A nanobody against a PqqD family protein from Paenibacillus

The target is a PqqD family protein from Paenibacillus, or possibly one domain of it, and the binder is a nanobody of 121 residues. Every structure and every effect on binding described here is computed, and none has been measured.

Target sequence: MLSNVVYSKNISWTLLSDSMFVFDEITNKMYLFKGLSRDFWLLIQNNSNISDVIKKLAETNNVEYTFMENKVVQITNKLVKKNLLIWS

Starting design: QVQLQESGGGLVQPGGSLRLSCAASGRISSNDYMSWFRQAPGKEREFVATAKGEDGSTFYADSVQGRFTVSRDNAKNTVYLQMNSLKPEDTAVYYCAIARPKYDDEADVYWGQGTQVTVSS

Structure prediction before any mutation:
């Protein structure tokens, strides 16, 4: 069951044109988000509920909710494993 | 394997200028982002500027916009940071970084050892 996520502490990011740097200030690791990962990351800023974010992304991209849900669940699990997001 | 070496740091008066260089060894592609970060004493490392390799786009932190210019010389595998109108708040160790895109929004990131910039009246 999907729930809520929030940004991990000490994570900063910088928008580029079609991508963004995501920087972990504790480990000094850096990530480069593009496409869906970038859009997902930015939407969490204003809405921690993953189901609401999936709905918004599906609407924006003109795809079915279940298709977008599969993509977002994979991204969410990956970002939580990297300690960039936290389940809340 | 990419190794980075910064140079050009030093002591400068407020209002002065410095030019930092970062030479990369190993292969650098047009898809790599060559970036500058900085870290002041007691603070976390923060983004300064980046040059996107493929289309030549540049991006800057708000605090340096209009004063700093990032550029790259692909023939020399070198990125530069021209710093003008320097302020005491720009005092920091400046780090070069290369972010090499990978699949699935990941990047390999390579850091230099840093070069000290001190702006003091």
């Amino acid at each position: 069951m999907l729930s809520n996520v929030v940004y991990s502490k000490n994570i900063s990011w910088t928008l580029l044109s079609d991508s963004m740097f995501v920087f972990d200030e504790i480990t000094n690791k850096m990530y480069l988000f593009k496409g869906l990962s970038r859009d997902f990351w930015l939407l969490i800023q204003n809405n921690s509920n993953i189901s609401d974010v999936i709905k918004k992304l599906a609407e924006t991209n003109n795809v079915e909710y279940t298709f977008m849900e599969n993509k977002v669940v994979q991204i969410t699990n990956k970002l939580v494993k990297k300690n960039l997001l936290i389940w809340s | 394997q990419v190794q980075l070496q910064e140079s050009g740091g030093g002591l400068v008066q407020p209002g002065g200028s410095l030019r930092l260089s970062c030479a990369a060894s190993g292969r650098i592609s047009s898809n790599d982002y060559m970036s500058w970060f900085r870290q002041a004493p007691g603070k976390e490392r923060e983004f300064v500027a980046t040059a996107k390799g493929e289309d030549g786009s540049t991006f800057y932190a708000d605090s340096v916009q209009g004063r700093f210019t990032v550029s790259r010389d692909n023939a020399k595998n070198t990125v530069y940071l021209q710093m003008n109108s320097l302020k005491p708040e720009d005092t920091a160790v400046y780090y070069c970084a290369i972010a090499r895109p990978k699949y699935d929004d990941e990047a390999d990131v390579y850091w230099g050892q840093g070069t000290q910039v001190t702006v003091s009246s």

Residues are numbered sequentially along each chain, with no antibody numbering scheme. The starting design sits against a largely hydrophobic face of the target's strands. The binder's framework residues F37, R45, F47 and W111 together cover target T14, F21, F23 and M30. Y33 in CDR1 rests on target L16, F21 and L32, while in CDR2, T50 meets target F21 and F59 meets target L16 and S17. CDR3 pairs its backbone with target L32 and reaches the helical residues S37 and K82.

Each candidate makes one replacement in the parent, the best design so far, and is compared with it. The starting design is the first parent.

What happens with A107->L, which enlarges a small hydrophobic side chain in CDR3?

Result: The candidate is a better predicted binder and becomes the parent. Alanine only grazes target M30 and L32, whereas leucine settles against F21, M30, Y31 and L32 and forms a backbone hydrogen bond with M30. Nearby, binder A99 shifts from target F21 to M30, P101 leaves target L32, and D105 loses its hydrogen bond to target S37. Filling a hydrophobic hollow and pairing with the strand apparently outweigh those losses.

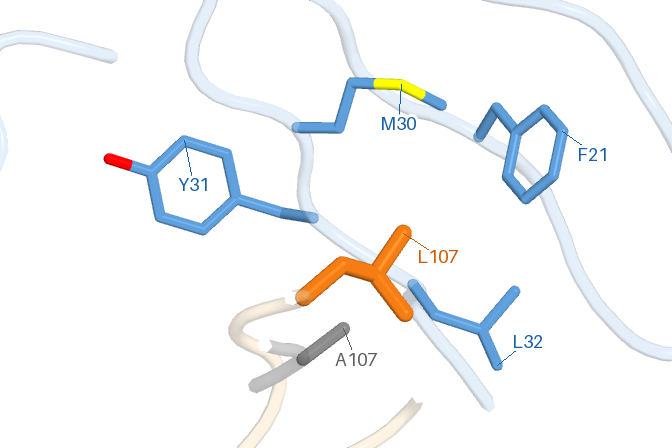
A107->L, with the old side chain in gray, the new one in orange, and target F21, M30, Y31 and L32 in blue. Only one of the repeated predictions is pictured each time, with dashes for its possible hydrogen bonds; only those that persist from model to model count as bonds in the text.

How does the same position respond to a phenol ring, L107->Y?

Result: This replacement is predicted to impair binding greatly, so leucine stays. Tyrosine keeps the backbone bond to target M30 but packs only against L32, giving up F21, M30 and Y31. Binder A99 also loses target M30, and D104 loses the salt bridge it makes with target K82 in the parent. A long, rigid ring probably fits poorly in the space that leucine occupies.

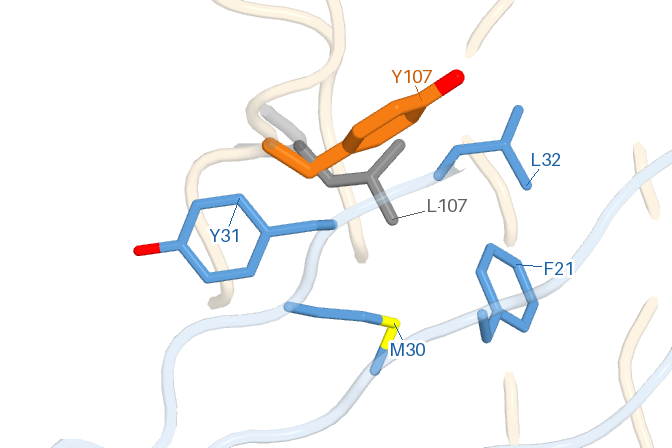
L107->Y beside target F21, M30, Y31 and L32.

What about a shorter, branched side chain there, L107->V?

Result: The score is essentially unchanged, and the parent is kept. Valine retains the backbone bond and lies against target M30, Y31 and L32, though it falls short of F21. Binder P101 regains target L32, while Y33 loses that residue and A99 loses target M30. Either branched aliphatic side chain seems able to serve here.

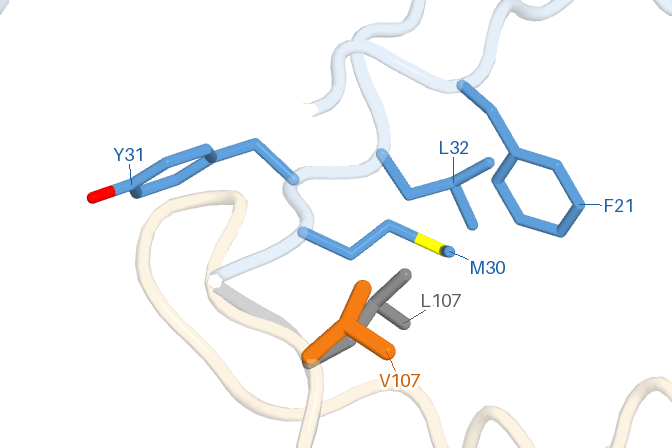
L107->V beside target F21, M30, Y31 and L32.

What follows when D104->S removes a negative charge from CDR3?

Result: Predicted binding stays about level, and the replacement is not kept. In the parent, the aspartate lies against target K78 and forms salt bridges with both K78 and K82, while serine makes no lasting contact. Exposed salt bridges often contribute little because water competes for the charges, which may be the case here.

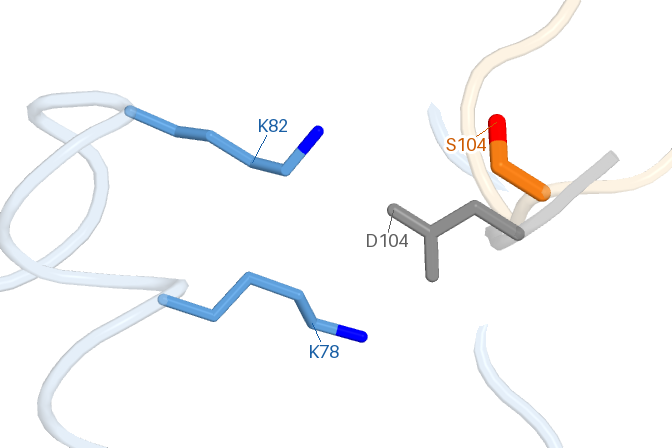
D104->S with target K78 and K82.

How does Y33->W, a larger aromatic in CDR1, compare with the parent?

Result: It is neither superior nor inferior by the score, so tyrosine remains. Tryptophan still covers target L16 and F21 but no longer reaches L32, and binder D104 gains a hydrogen bond involving backbone with target K82. The patch appears to accept either ring.

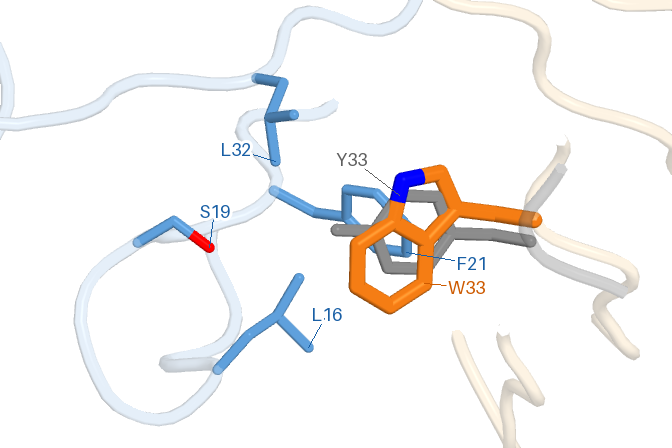
Y33->W among target L16, S19, F21 and L32.

What is the effect of F59->M, trading a CDR2 ring for a flexible chain?

Result: The candidate is a poorer predicted binder and is set aside. Phenylalanine lies across target L16 and S17, both in a loop, whereas methionine touches only L16. The new side chain is still hydrophobic, but it likely lacks the broad, flat face needed to cover this loop.

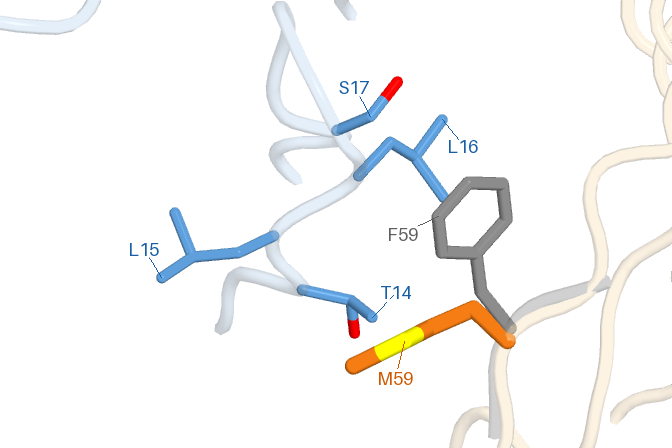
F59->M near target T14, L15, L16 and S17.

Also in CDR2, what does shortening a side chain with T50->A do?

Result: By the score this candidate is inferior, and threonine is retained. Threonine presses against target F21, which alanine scarcely reaches, and binder A99 loses its contact with target M30. The likely cost is a small gap beside an aromatic ring in the middle of the interface.

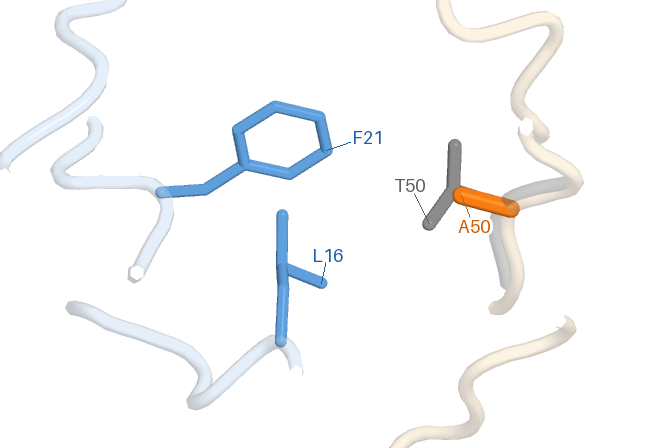
T50->A with target L16 and F21.

Back in CDR3, how does L107->F, a ring without a hydroxyl, fare?

Result: It is a much poorer predicted binder, and the parent stands. Phenylalanine touches the same target residues as leucine, F21, M30, Y31 and L32, and keeps the backbone bond to M30, so the contacts do not explain the drop. Since both aromatics fare badly while valine matches leucine, ring size or shape is a more plausible cause than tyrosine's hydroxyl.

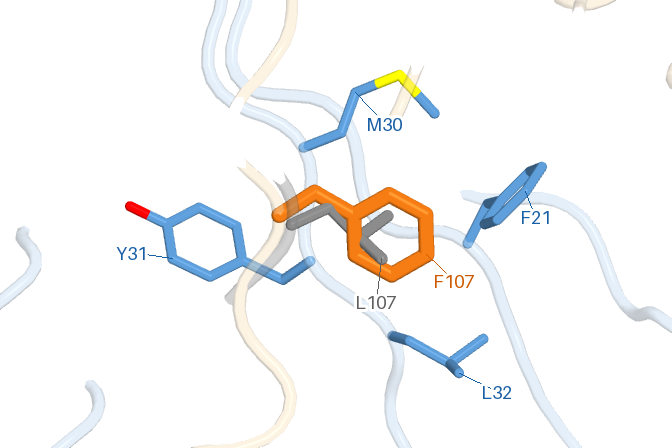
L107->F beside target F21, M30, Y31 and L32.

What happens when Y33->Q puts a polar amide in CDR1?

Result: The candidate is far inferior by the score and is discarded. Tyrosine packs against target L16, F21 and L32, but glutamine loses F21 and only brushes the two leucines. Binder R45 comes off target F23 and A99 off target M30, while K52 gains a salt bridge with target D18 and W111 gains contact with target M30. Given that tryptophan is tolerated, this patch seems to need a broad aromatic surface, which an amide cannot supply.

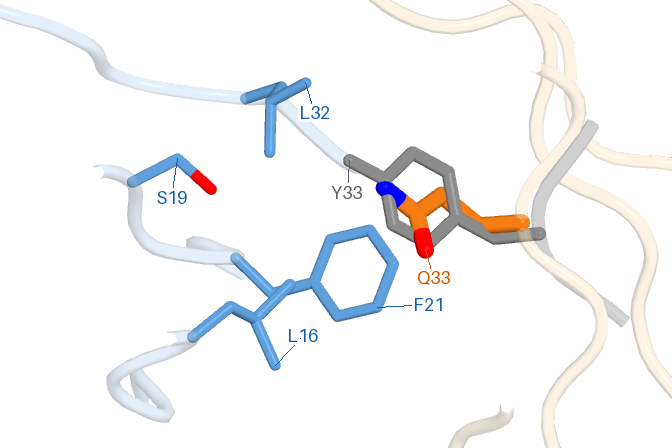
Y33->Q among target L16, S19, F21 and L32.

What comes of D105->E, which keeps a CDR3 charge and lengthens its side chain by one carbon?

Result: The replacement is predicted to improve binding, and this candidate becomes the parent, now carrying L107 and E105. Both acids make a backbone hydrogen bond with target L32, rest on F33 and form a salt bridge with K78. Glutamate gives up the aspartate's bridge to target K82 and hydrogen bonds to S37 instead. The extra reach plausibly lets the carboxylate engage S37 and K78 together while the backbone stays paired.

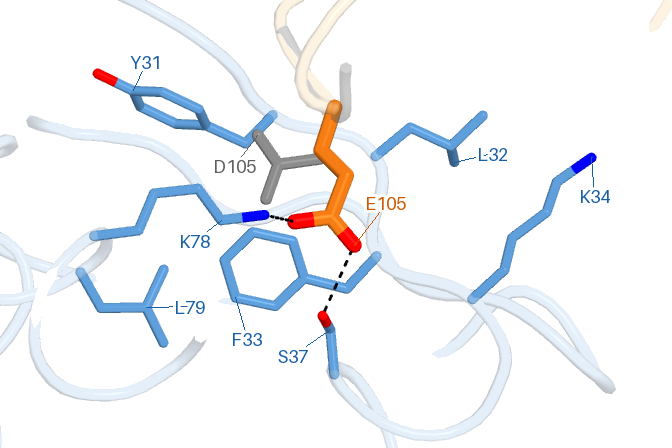
D105->E with target L32, F33, S37 and K78 among the surrounding residues.

How does E54->A, removing an acid from CDR2, affect the design?

Result: The two are comparable predicted binders, and the parent is kept. Neither glutamate nor alanine holds a contact with the target, which is consistent with the lack of effect.

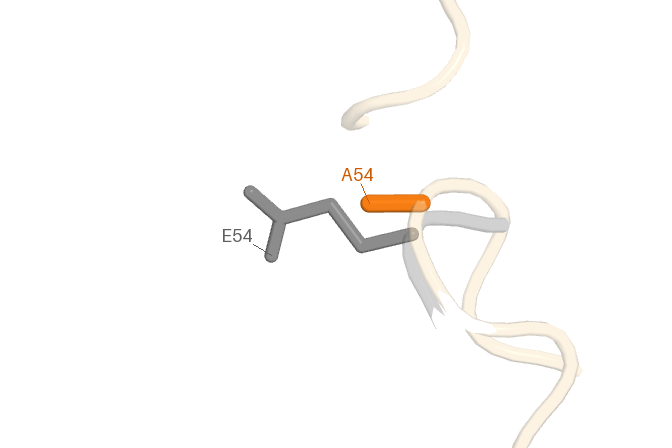
E54->A, with no target residue near enough to be drawn.

What about trimming one carbon in CDR1 with I28->V?

Result: The score barely moves, so isoleucine stays. Binder position 28 makes no stable contact with the target in either form, and the two side chains are chemically much alike.

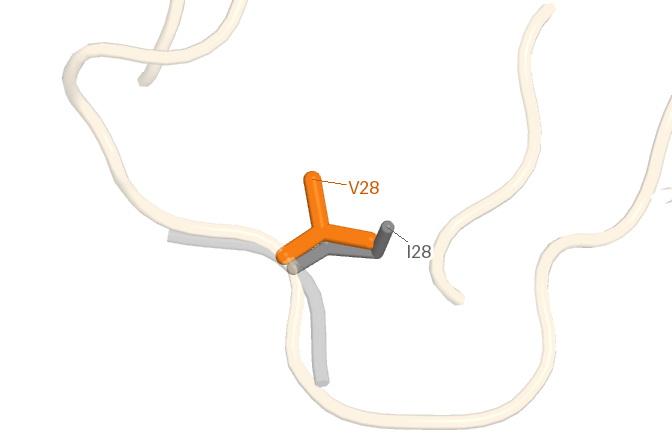
I28->V, with no target residue close enough to show.

What does reversing a CDR3 charge, D108->K, bring?

Result: This candidate is superior by the score and takes over as parent, adding K108 to L107 and E105. Neither aspartate nor lysine has a steady contact with the target, so the contacts leave the gain unexplained. An effect on the shape of CDR3 or on longer-range electrostatics is possible, but that is conjecture.

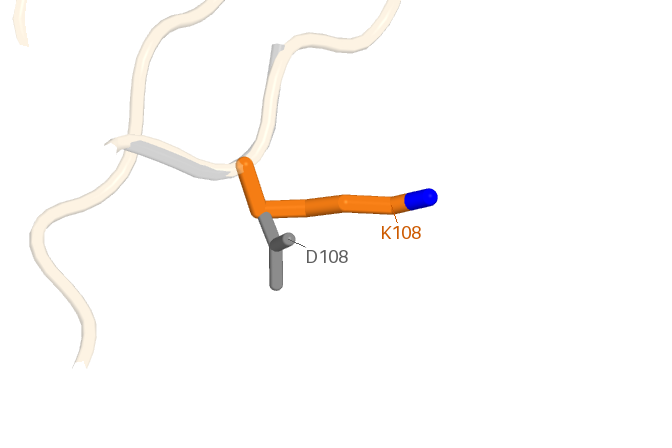
D108->K, with no target residue within drawing range.

How does I28->V behave when made in this new parent?

Result: Once again predicted binding is about the same, and the replacement is left out. As before, neither binder side chain engages the target, so the answer holds in both backgrounds.

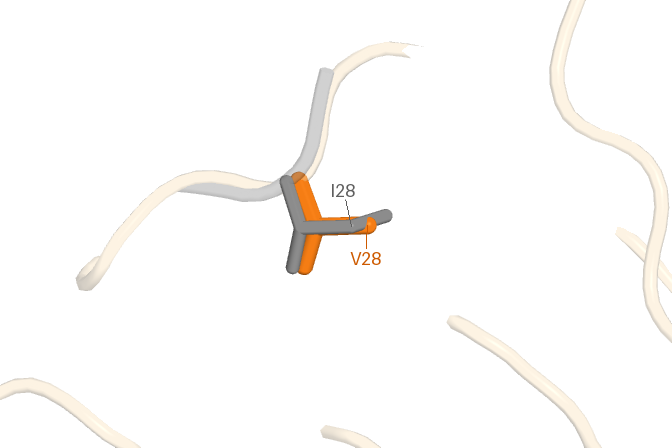
I28->V in the parent carrying K108, with no target residue near enough to be drawn.

What happens when K52->Y swaps a CDR2 charge for an aromatic ring?

Result: The candidate is on a par with the parent by the score and is not adopted. Binder K52 forms a salt bridge with target D18 in the starting design, but it has no persistent contact in the present parent, and tyrosine finds none either. A large side chain seems to add little unless it reaches the target.

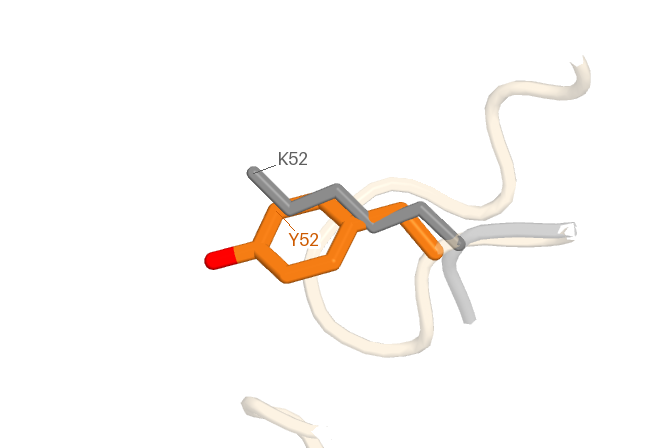
K52->Y, with no target residue close enough to show.

How does F59->H, a smaller and more polar ring in CDR2, compare?

Result: It is predicted to impair binding, so phenylalanine stays. Histidine leaves target L16 and S17 and instead rests against T14, forming a hydrogen bond with it. That bond apparently does not repay the lost packing. Both methionine and histidine give up S17, which suggests that covering the loop is what matters here.

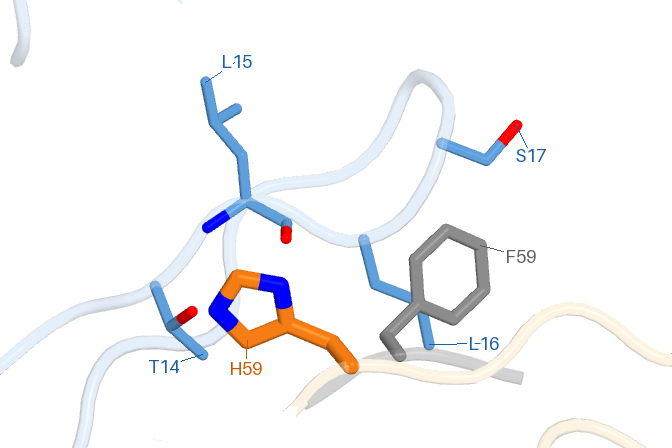
F59->H near target T14, L15, L16 and S17.

What is the effect of removing a whole CDR3 side chain with Y103->G?

Result: Predicted binding is little altered, and the parent is retained. Neither tyrosine nor glycine is in steady contact with the target. Binder E105 does lose its salt bridge to target K78, a further hint that individual bridges to these lysines count for little.

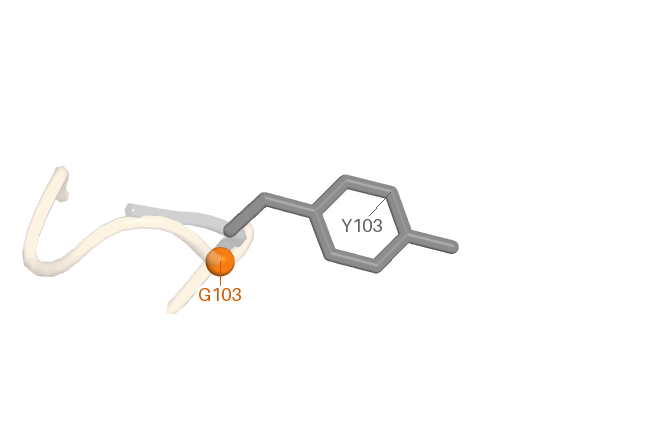
Y103->G, with no target residue within drawing range.

The best design overall carries A107->L, D105->E and D108->K. It is a far better predicted binder than the starting design, and its interface is modelled with confidence.

Final design: QVQLQESGGGLVQPGGSLRLSCAASGRISSNDYMSWFRQAPGKEREFVATAKGEDGSTFYADSVQGRFTVSRDNAKNTVYLQMNSLKPEDTAVYYCAIARPKYDEELKVYWGQGTQVTVSS

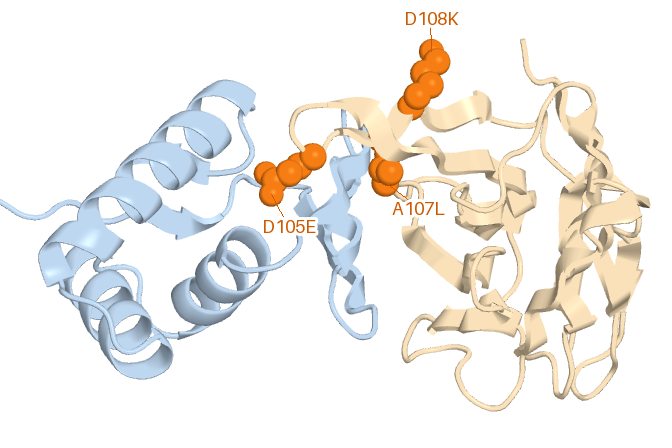
The whole final complex, with the target in pale blue, the binder in pale orange, and the side chains changed by A107->L, D105->E and D108->K as orange spheres.

What, then, does this target want from a binder? The predictions favor close hydrophobic cover of target L16, F21, M30 and L32, with the CDR3 backbone paired to M30 and L32. On the binder, they favor a branched aliphatic side chain at 107, leucine or valine, and an aromatic at 33, tyrosine or tryptophan. Phenylalanine at 59 covers the target's L16 and S17 loop, and threonine at 50 reaches its F21. Binder F37, R45, F47 and W111 complete the contact surface, though their importance is untested.

At the polar edge, the predictions favor glutamate over aspartate at binder 105, within reach of target S37, and lysine over aspartate at 108, for reasons the contacts do not reveal. They are indifferent to the replacements tried at binder 28, 52, 54, 103 and 104. What they disfavor most is an aromatic ring at 107 or glutamine at 33, followed by alanine at 50, methionine or histidine at 59, and alanine left at 107.